Variants of a nanobody against a Paracoccus C-type lysozyme inhibitor domain-containing protein

The target is a C-type lysozyme inhibitor domain-containing protein from Paracoccus.

Target sequence: MKLHILPAALFPVLLLTACQAPPTSPRPTGQLPFMGSWDCGATTMTFTPDSYQPSVDAQPMTIRSFSTQNRVTTMTLDDGAVIEVQSQNDNQINWMSQSTGDSFVCTRIAG

Starting nanobody, numbered sequentially along the chain: QLQLVESGGGLVQAGGSLRLSCTASGSASQMGWFRQGPGKEREFVAVIFVGNGWTYYVDSVKGRFTISRDNAKNTLYLQMNSLKSEDTAVYYCAAKTRESQSYRYWGKGTRVTVSS

The predicted pose of the binder on its target:
Amino acid sequence: MKLHILPAALFPVLLLTACQAPPTSPRPTGQLPFMGSWDCGATTMTFTPDSYQPSVDAQPMTIRSFSTQNRVTTMTLDDGAVIEVQSQNDNQINWMSQSTGDSFVCTRIAG
Amino acid sequence: QLQLVESGGGLVQAGGSLRLSCTASGSASQMGWFRQGPGKEREFVAVIFVGNGWTYYVDSVKGRFTISRDNAKNTLYLQMNSLKSEDTAVYYCAAKTRESQSYRYWGKGTRVTVSS
């Protein structure tokens, strides 16, 4: 923001450096039933309130948004990928990628 | 080894219906349908999670296609209604175990042609 380069509005513009944050994407509250680490057979996945790690060796990806409907949570990742998680109970989830059709049945790893 | 045999493909007019079947010789954690249209890469159509019956569909077939499974016959079905010319493809039955990264078992495919 170059408002300070325009001296004609220095007093009100400088004092108006209100946080002009764009409308932020809602961050998840962190109260999702699938938080934690999961044994998915071929891979181990970890979910935190704002990140998703698809395997122990992968870099975590930022979760940009969540949407839950009919016990299915749809997540949009920061690279545009979309995944869906259905929680069966505290210890089991089904995992699905919309773009690839990849899927896993996962059990919770006790801490 | 898990073997998968598809049937039920054919020629059908747009707006029509077909039901595909896939008989499996053993158990899987997930079973699904994929398709490959002329000049296109193979794409996901639908999946069923065998343990709890949860299903998922690619957006282009939602509301028109239904995946289901008969446990007693170990047979996977795809009911295809309101068919469109863009549904023309070879349809493949696929299965995976929980331990596999990907679908390891594939049928030979059954051809579906939708004419106007």
């Amino acid at each position: 923001m170059k408002l300070h380069i325009l001296p004609a509005a220095l007093f009100p513009v400088l004092l108006l450096t209100a946080c002009q944050a764009p409308p932020t994407s809602p961050r998840p509250t962190g109260q999702l039933p699938f938080m934690g680490s999961w044994d998915c057979g071929a891979t181990t996945m970890t979910f935190t309130p704002d990140s998703y790690q698809p395997s122990v060796d992968a870099q975590p990806m930022t979760i940009r948004s969540f949407s839950t409907q009919n016990r299915v949570t749809t997540m949009t990742l920061d690279d545009g990928a979309v995944i869906e998680v259905q929680s069966q109970n505290d210890n089991q989830i089904n995992w699905m990628s919309q773009s690839t059709g990849d899927s896993f049945v996962c059990t919770r790893i006790a801490g | 080894q898990l073997q998968l045999v598809e049937s039920g493909g054919g020629l059908v007019q747009a707006g029509g219906s077909l039901r595909l079947s896939c008989t499996a010789s053993g158990s899987a954690s997930q079973m699904g349908w994929f398709r490959q249209g002329p000049g296109k890469e193979r794409e996901f159509v639908a999946v069923i999670f065998v343990g709890n019956g949860w299903t998922y569909y690619v957006d282009s077939v939602k509301g028109r296609f239904t995946i289901s499974r008969d446990n007693a016959k170990n047979t996977l079905y795809l009911q295809m209604n309101s068919l469109k010319s863009e549904d023309t493809a070879v349809y493949y039955c696929a299965a995976k175990t929980r331990e596999s990264q990907s679908y390891r078992y594939w049928g030979k495919g059954t051809r579906v042609t939708v004419s106007s």

All structures and outcomes described here are computed, and none rests on a measurement.

With proline in place of the binder's Arg98, the complex is predicted to form far less readily than with the starting template. Arginine makes a salt bridge with target Asp39 and hydrogen bonds to Thr107 and the backbones of Asp39 and Val105. Proline has neither the charge nor the donors for these, and the mutant has no reliable binding mode.

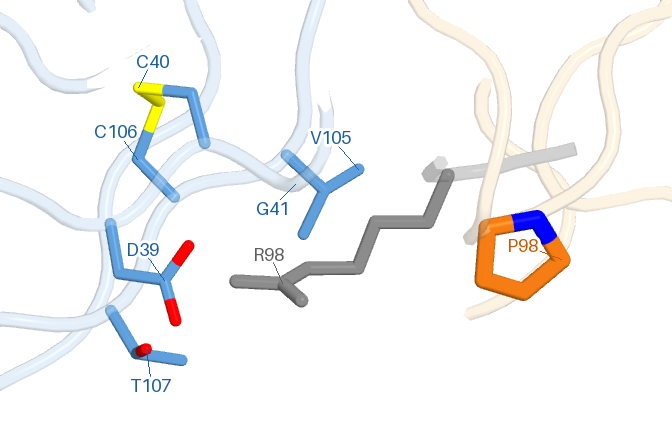
Proline (new, orange) in place of Arg98 (old, gray), overlaid on the template pose near target Asp39, Val105 and Thr107 (blue). Each close-up shows one of several predicted models, with close polar atoms joined by dashes; the discussion ignores those that don't recur across predictions.

Predicted affinity with alanine in place of Phe49 is greatly improved. The ring lies against target Asn94, Ser103 and Val105, whereas alanine only grazes Val105. Binder Asn52 trades target Gln88 for a hydrogen bond to Gln92, binder Trp54 trades Val72 for Ser103, and binder Arg98 reaches Gly41. Removing bulk may let these neighbors settle better, and the mutant becomes the template.

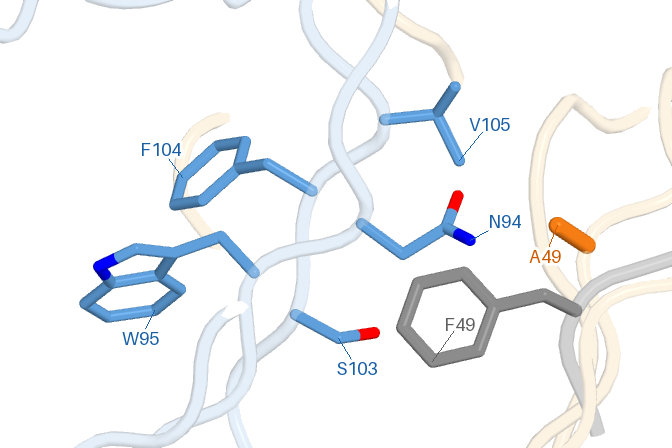
Alanine in place of Phe49, near target Asn94, Ser103 and Val105.

Serine in place of Trp54 is modelled as strongly unfavorable. The indole hydrogen-bonds to target Gln86 and covers Asn94, Met96 and Ser103. Serine is probably too small to span this stretch of strands, and the mutant cannot be placed with confidence.

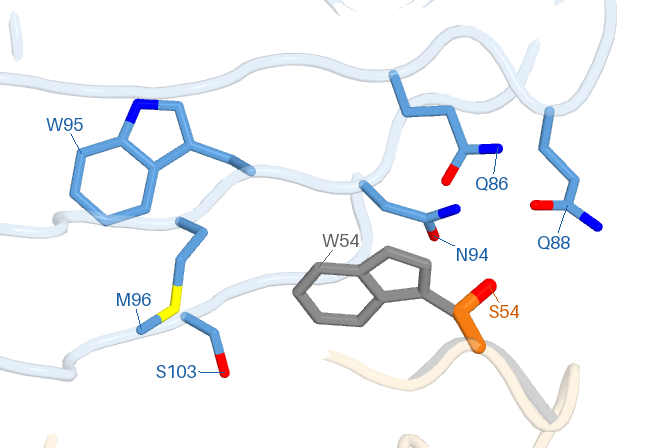
Serine in place of Trp54, overlaid on the template pose near target Gln86, Asn94 and Met96.

If the Ala49 template takes proline in place of Arg98, the complex is expected to form far less readily. Arginine here bonds to target Asp39 and Val105, rests on Gly41 and pairs its backbone with that of Ala42. No dependable pose remains, perhaps because proline also constrains the binder's backbone.

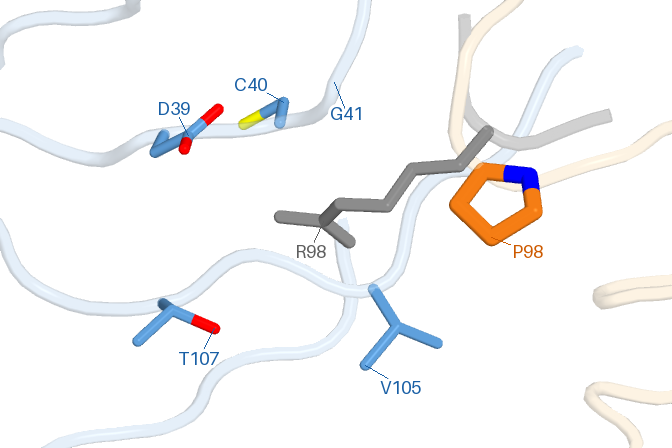
Proline in place of Arg98, near target Asp39, Gly41 and Val105.

Computed affinity with phenylalanine in place of Asn52 is severely compromised. The amide hydrogen-bonds to target Gln92 and Asn94, which a nonpolar ring cannot do. This may be why the binding mode becomes uncertain.

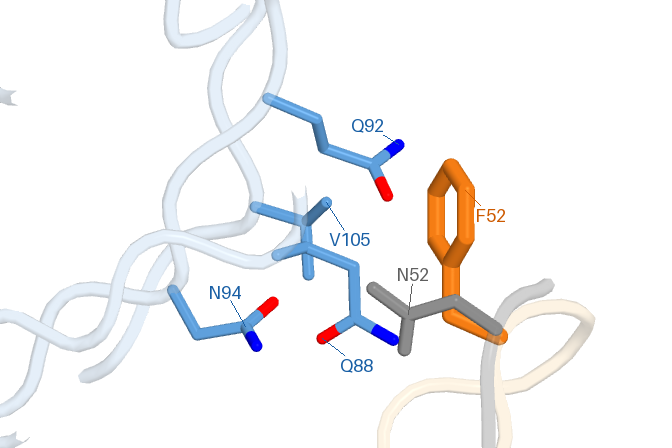
Phenylalanine in place of Asn52, overlaid on the template pose near target Gln92 and Asn94.

Arginine in place of Asn52 is predicted to be highly unfavorable. Although it can donate hydrogen bonds, it is charged and probably too long to meet target Gln92 and Asn94 as asparagine does. No convincing complex emerges.

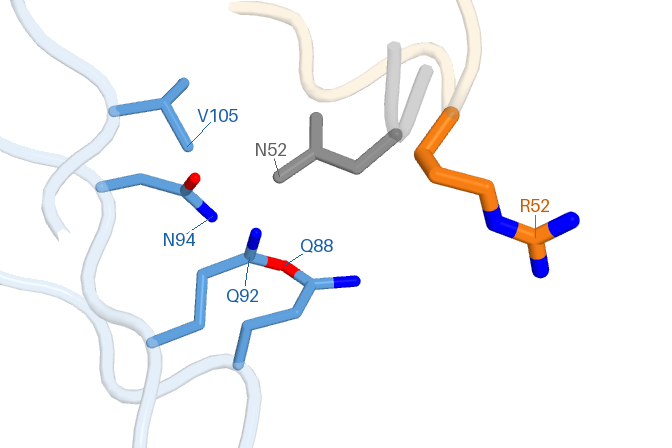
Arginine in place of Asn52, overlaid on the template pose near target Gln88, Gln92 and Asn94.

With leucine in place of Tyr56, the modelled complex forms much less readily. Tyrosine lies against target Glu84 and Met96 and hydrogen-bonds to Glu84 and Gln98. Leucine is hydrophobic but lacks the flat ring and hydroxyl that seem to suit this mixed patch, and the pose is left in doubt.

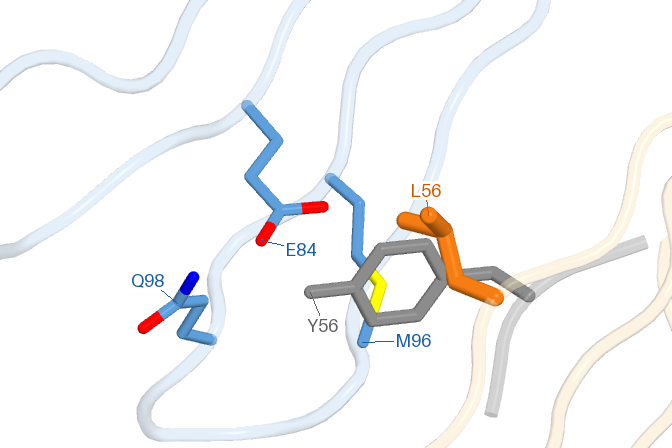
Leucine in place of Tyr56, near target Glu84, Met96 and Gln98.

Predicted affinity with aspartate in place of Ser100 is compromised. Either residue only brushes target Ala42 and Phe104, and binder Tyr56 gains packing against target Gln98, so the contacts do not explain the decline.

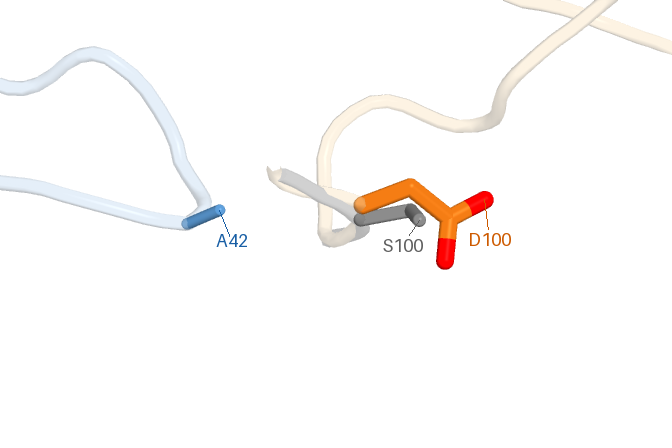
Aspartate in place of Ser100, near target Ala42.

Asparagine in place of Gln30 is computed to be favorable. Glutamine hydrogen-bonds to the side chain and backbone of target Ser103, while the shorter amide simply rests against it. Binder Phe44 and Asn52 gain packing with target Gln98 and Gln88, respectively, and binder Trp54 leaves Ser103 and exchanges its hydrogen bond to Gln86 for packing. The benefit may lie in these wider adjustments. The mutation joins Ala49 in the template.

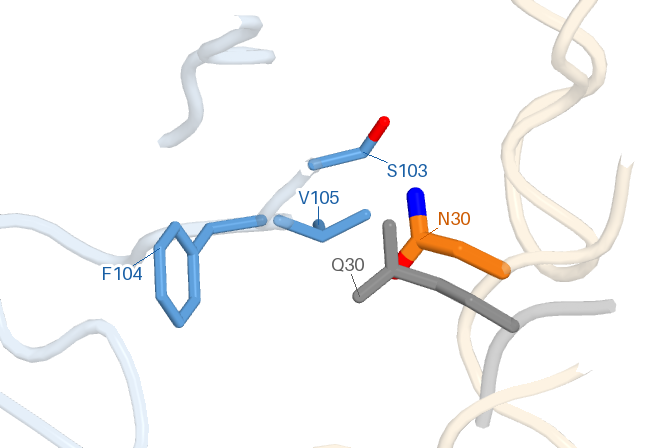
Asparagine in place of Gln30, near target Ser103, Phe104 and Val105.

If phenylalanine stands in place of Asn30, the complex is predicted to form far less readily. The ring extends contact from target Ser103 to Phe104 and Val105, but the adjustments at binder Phe44, Asn52 and Trp54 are reversed. Its bulk may disturb the fit elsewhere.

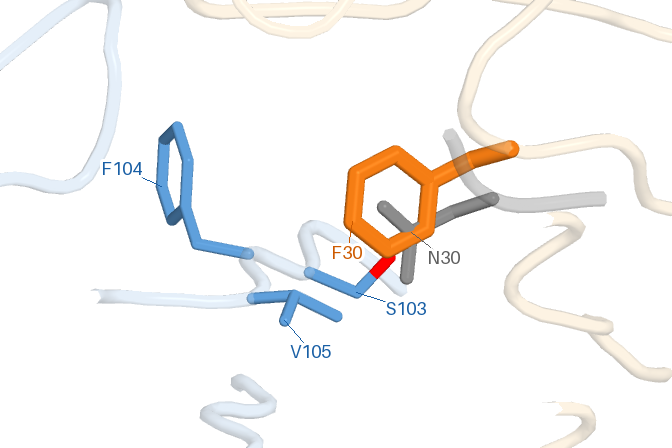
Phenylalanine in place of Asn30, near target Ser103, Phe104 and Val105.

Expected affinity with lysine in place of Arg98 is badly compromised. Lysine keeps the positive charge, yet yields no trustworthy pose. The flat guanidinium group, with its spread of donors, is probably needed to engage both the carboxylate and the backbone of target Asp39.

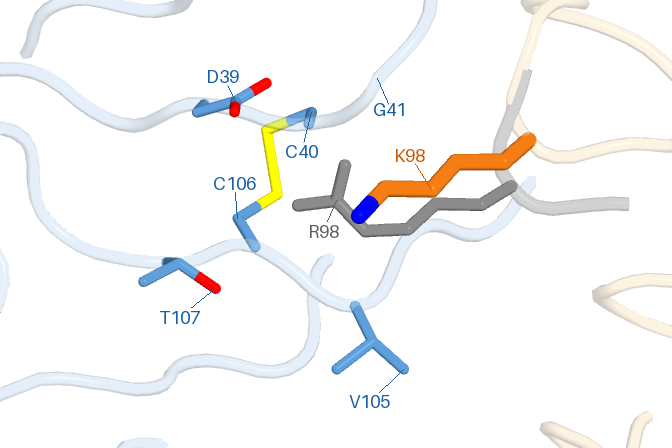
Lysine in place of Arg98, near target Asp39 and Gly41.

Isoleucine in place of Asn30 has essentially no predicted effect. It touches target Phe104 as well as Ser103, and binder Trp54 regains Ser103 and its hydrogen bond to Gln86. Binder Tyr103 loses target Asp102 and moves its hydrogen bond from Ser103 to the Gly101 backbone. Gains and losses appear to cancel, and the template keeps Asn30.

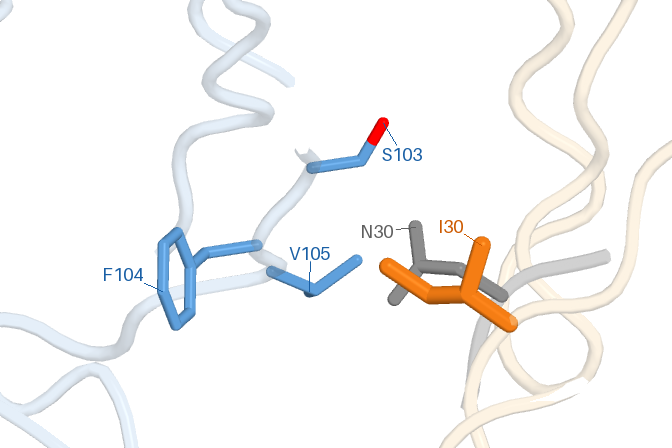
Isoleucine in place of Asn30, near target Ser103 and Phe104.

With serine in place of the binder's Tyr103, the complex is expected to form much less readily. Tyrosine lies along target Gly101, Asp102 and Ser103 and hydrogen-bonds to the last. Serine keeps a hydroxyl but presumably lacks the reach and surface, and its placement is unreliable.

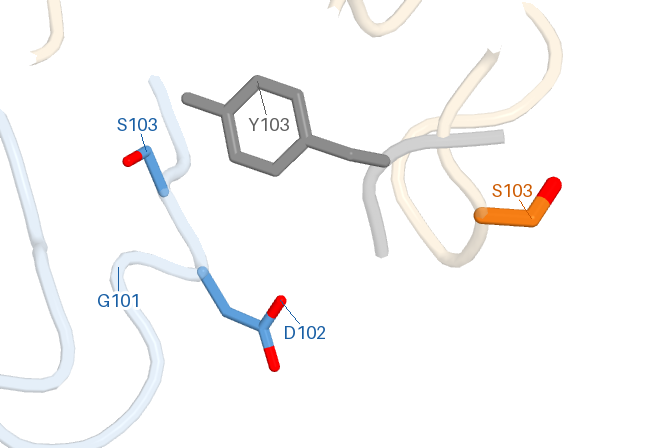
Serine in place of binder Tyr103, overlaid on the template pose near target Gly101, Asp102 and Ser103.

Modelled affinity with histidine in place of Asn52 is severely compromised. Asparagine sits against target Gln88 while bonding to Gln92 and Asn94, and histidine gives no well-defined complex. Taken with phenylalanine and arginine, this suggests that the target's cluster of amides prefers a compact amide partner.

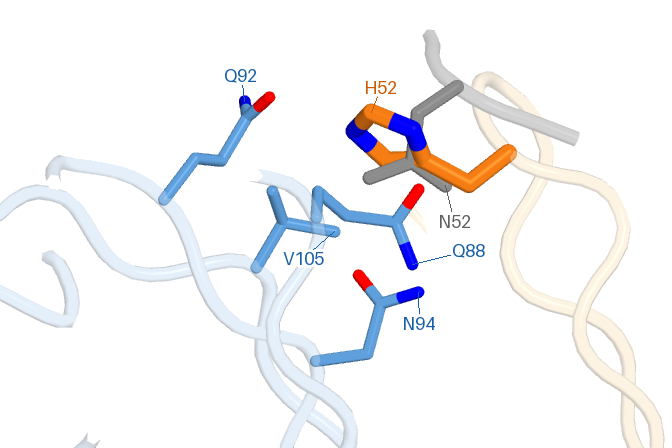
Histidine in place of Asn52, near target Gln88, Gln92 and Asn94.

Asparagine in place of Ala49 is predicted to be strongly unfavorable. Alanine makes only glancing contact with target Asn94 and Val105, and the mutant finds no secure pose. As with phenylalanine, room may be short, and burying a polar group could add to the cost.

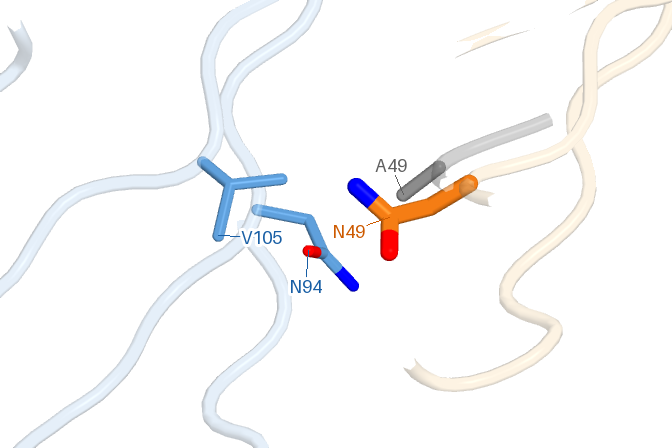
Asparagine in place of Ala49, near target Asn94 and Val105.

If the Asn30 template takes serine in place of Trp54, the computed complex forms far less readily. The indole's packing over target Gln86, Asn94 and Met96 gives way to an uncertain pose. Since tryptophan makes no hydrogen bond in this template, its broad surface is probably what matters.

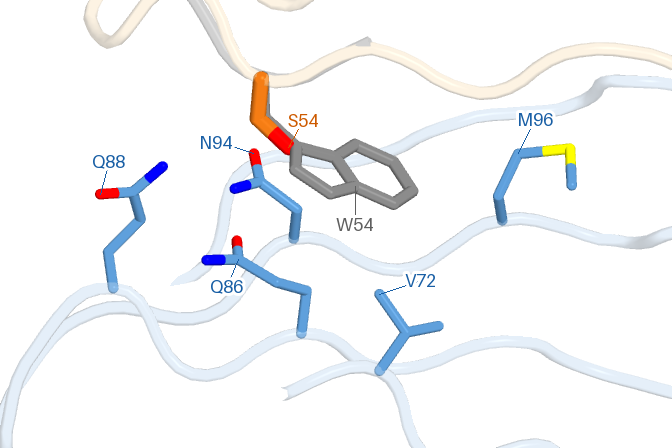
Serine in place of Trp54, near target Gln86, Asn94 and Met96.

Predicted affinity with threonine in place of Asn30 is greatly compromised. Threonine scarcely reaches target Ser103, and binder Asn52 and Tyr103 lose their packing with target Gln88 and Asp102, respectively. Binder Trp54 shifts as it does with isoleucine. Because isoleucine is also branched near the backbone, short reach is a likelier cause than branching.

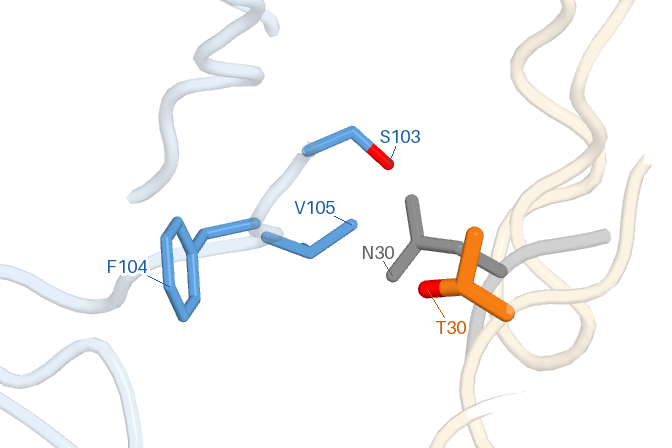
Threonine in place of Asn30, near target Ser103, Phe104 and Val105.

Proline in place of Arg98, now alongside Asn30 and Ala49, is modelled as highly unfavorable. The side chain that engages target Asp39 and Gly41 is removed, and again no credible pose results. The dependence on arginine appears to hold across templates.

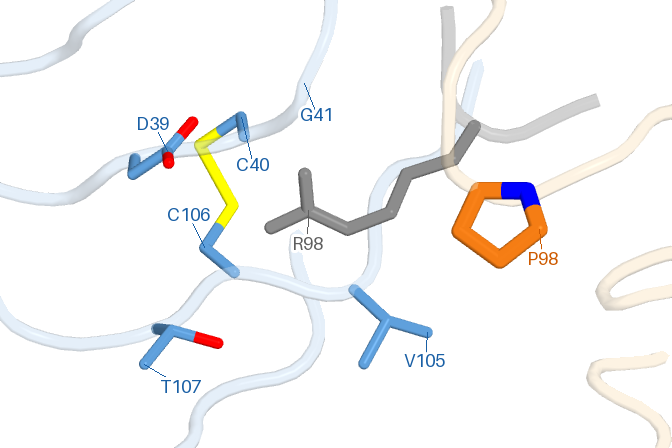
Proline in place of Arg98, near target Asp39, Cys40 and Gly41.

With glutamine in place of Arg98, the complex is predicted to form far less readily. Glutamine can hydrogen-bond but cannot make the salt bridge to target Asp39, and the binding mode is unresolved. Read with the lysine mutant, this implies that neither polarity nor charge alone suffices.

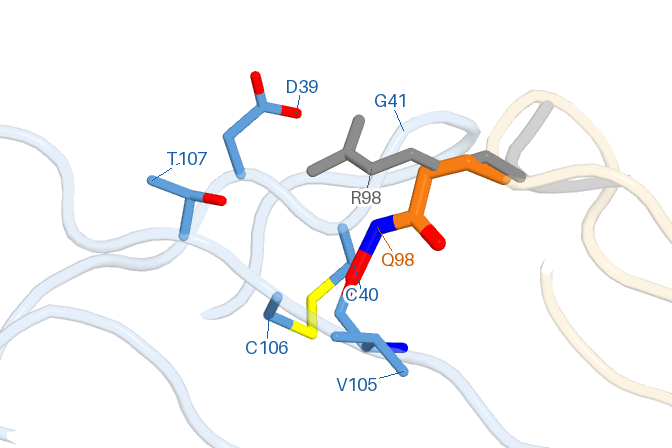
Glutamine in place of Arg98, near target Asp39 and Gly41.

The best design overall has alanine in place of Phe49 and asparagine in place of Gln30. Its interface is modelled with confidence, and it is predicted to bind far better than the starting nanobody.

Final sequence: QLQLVESGGGLVQAGGSLRLSCTASGSASNMGWFRQGPGKEREFVAVIAVGNGWTYYVDSVKGRFTISRDNAKNTLYLQMNSLKSEDTAVYYCAAKTRESQSYRYWGKGTRVTVSS

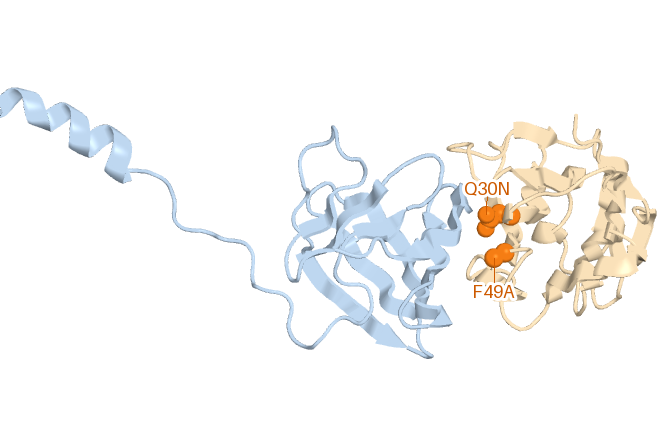
The whole final complex, with the target pale blue, the binder pale orange and the mutated side chains Asn30 and Ala49 as orange spheres.

Against this target, the predictions favor a binder with arginine at 98 to engage target Asp39, and asparagine at 52 to meet target Gln92 and Asn94. They also favor broad aromatic side chains over the target's strands: Trp54 across Gln86, Asn94 and Met96, Tyr56 beside Glu84 and Met96, and Tyr103 along Gly101 to Ser103. Binder position 49 does best with a small residue such as alanine, and position 30 with a medium one, asparagine or isoleucine, that rests on target Ser103. The predictions disfavor larger residues at 49, phenylalanine or threonine at 30, aspartate at 100, and substitutes that keep only part of a key side chain's chemistry, even one as close as lysine for arginine.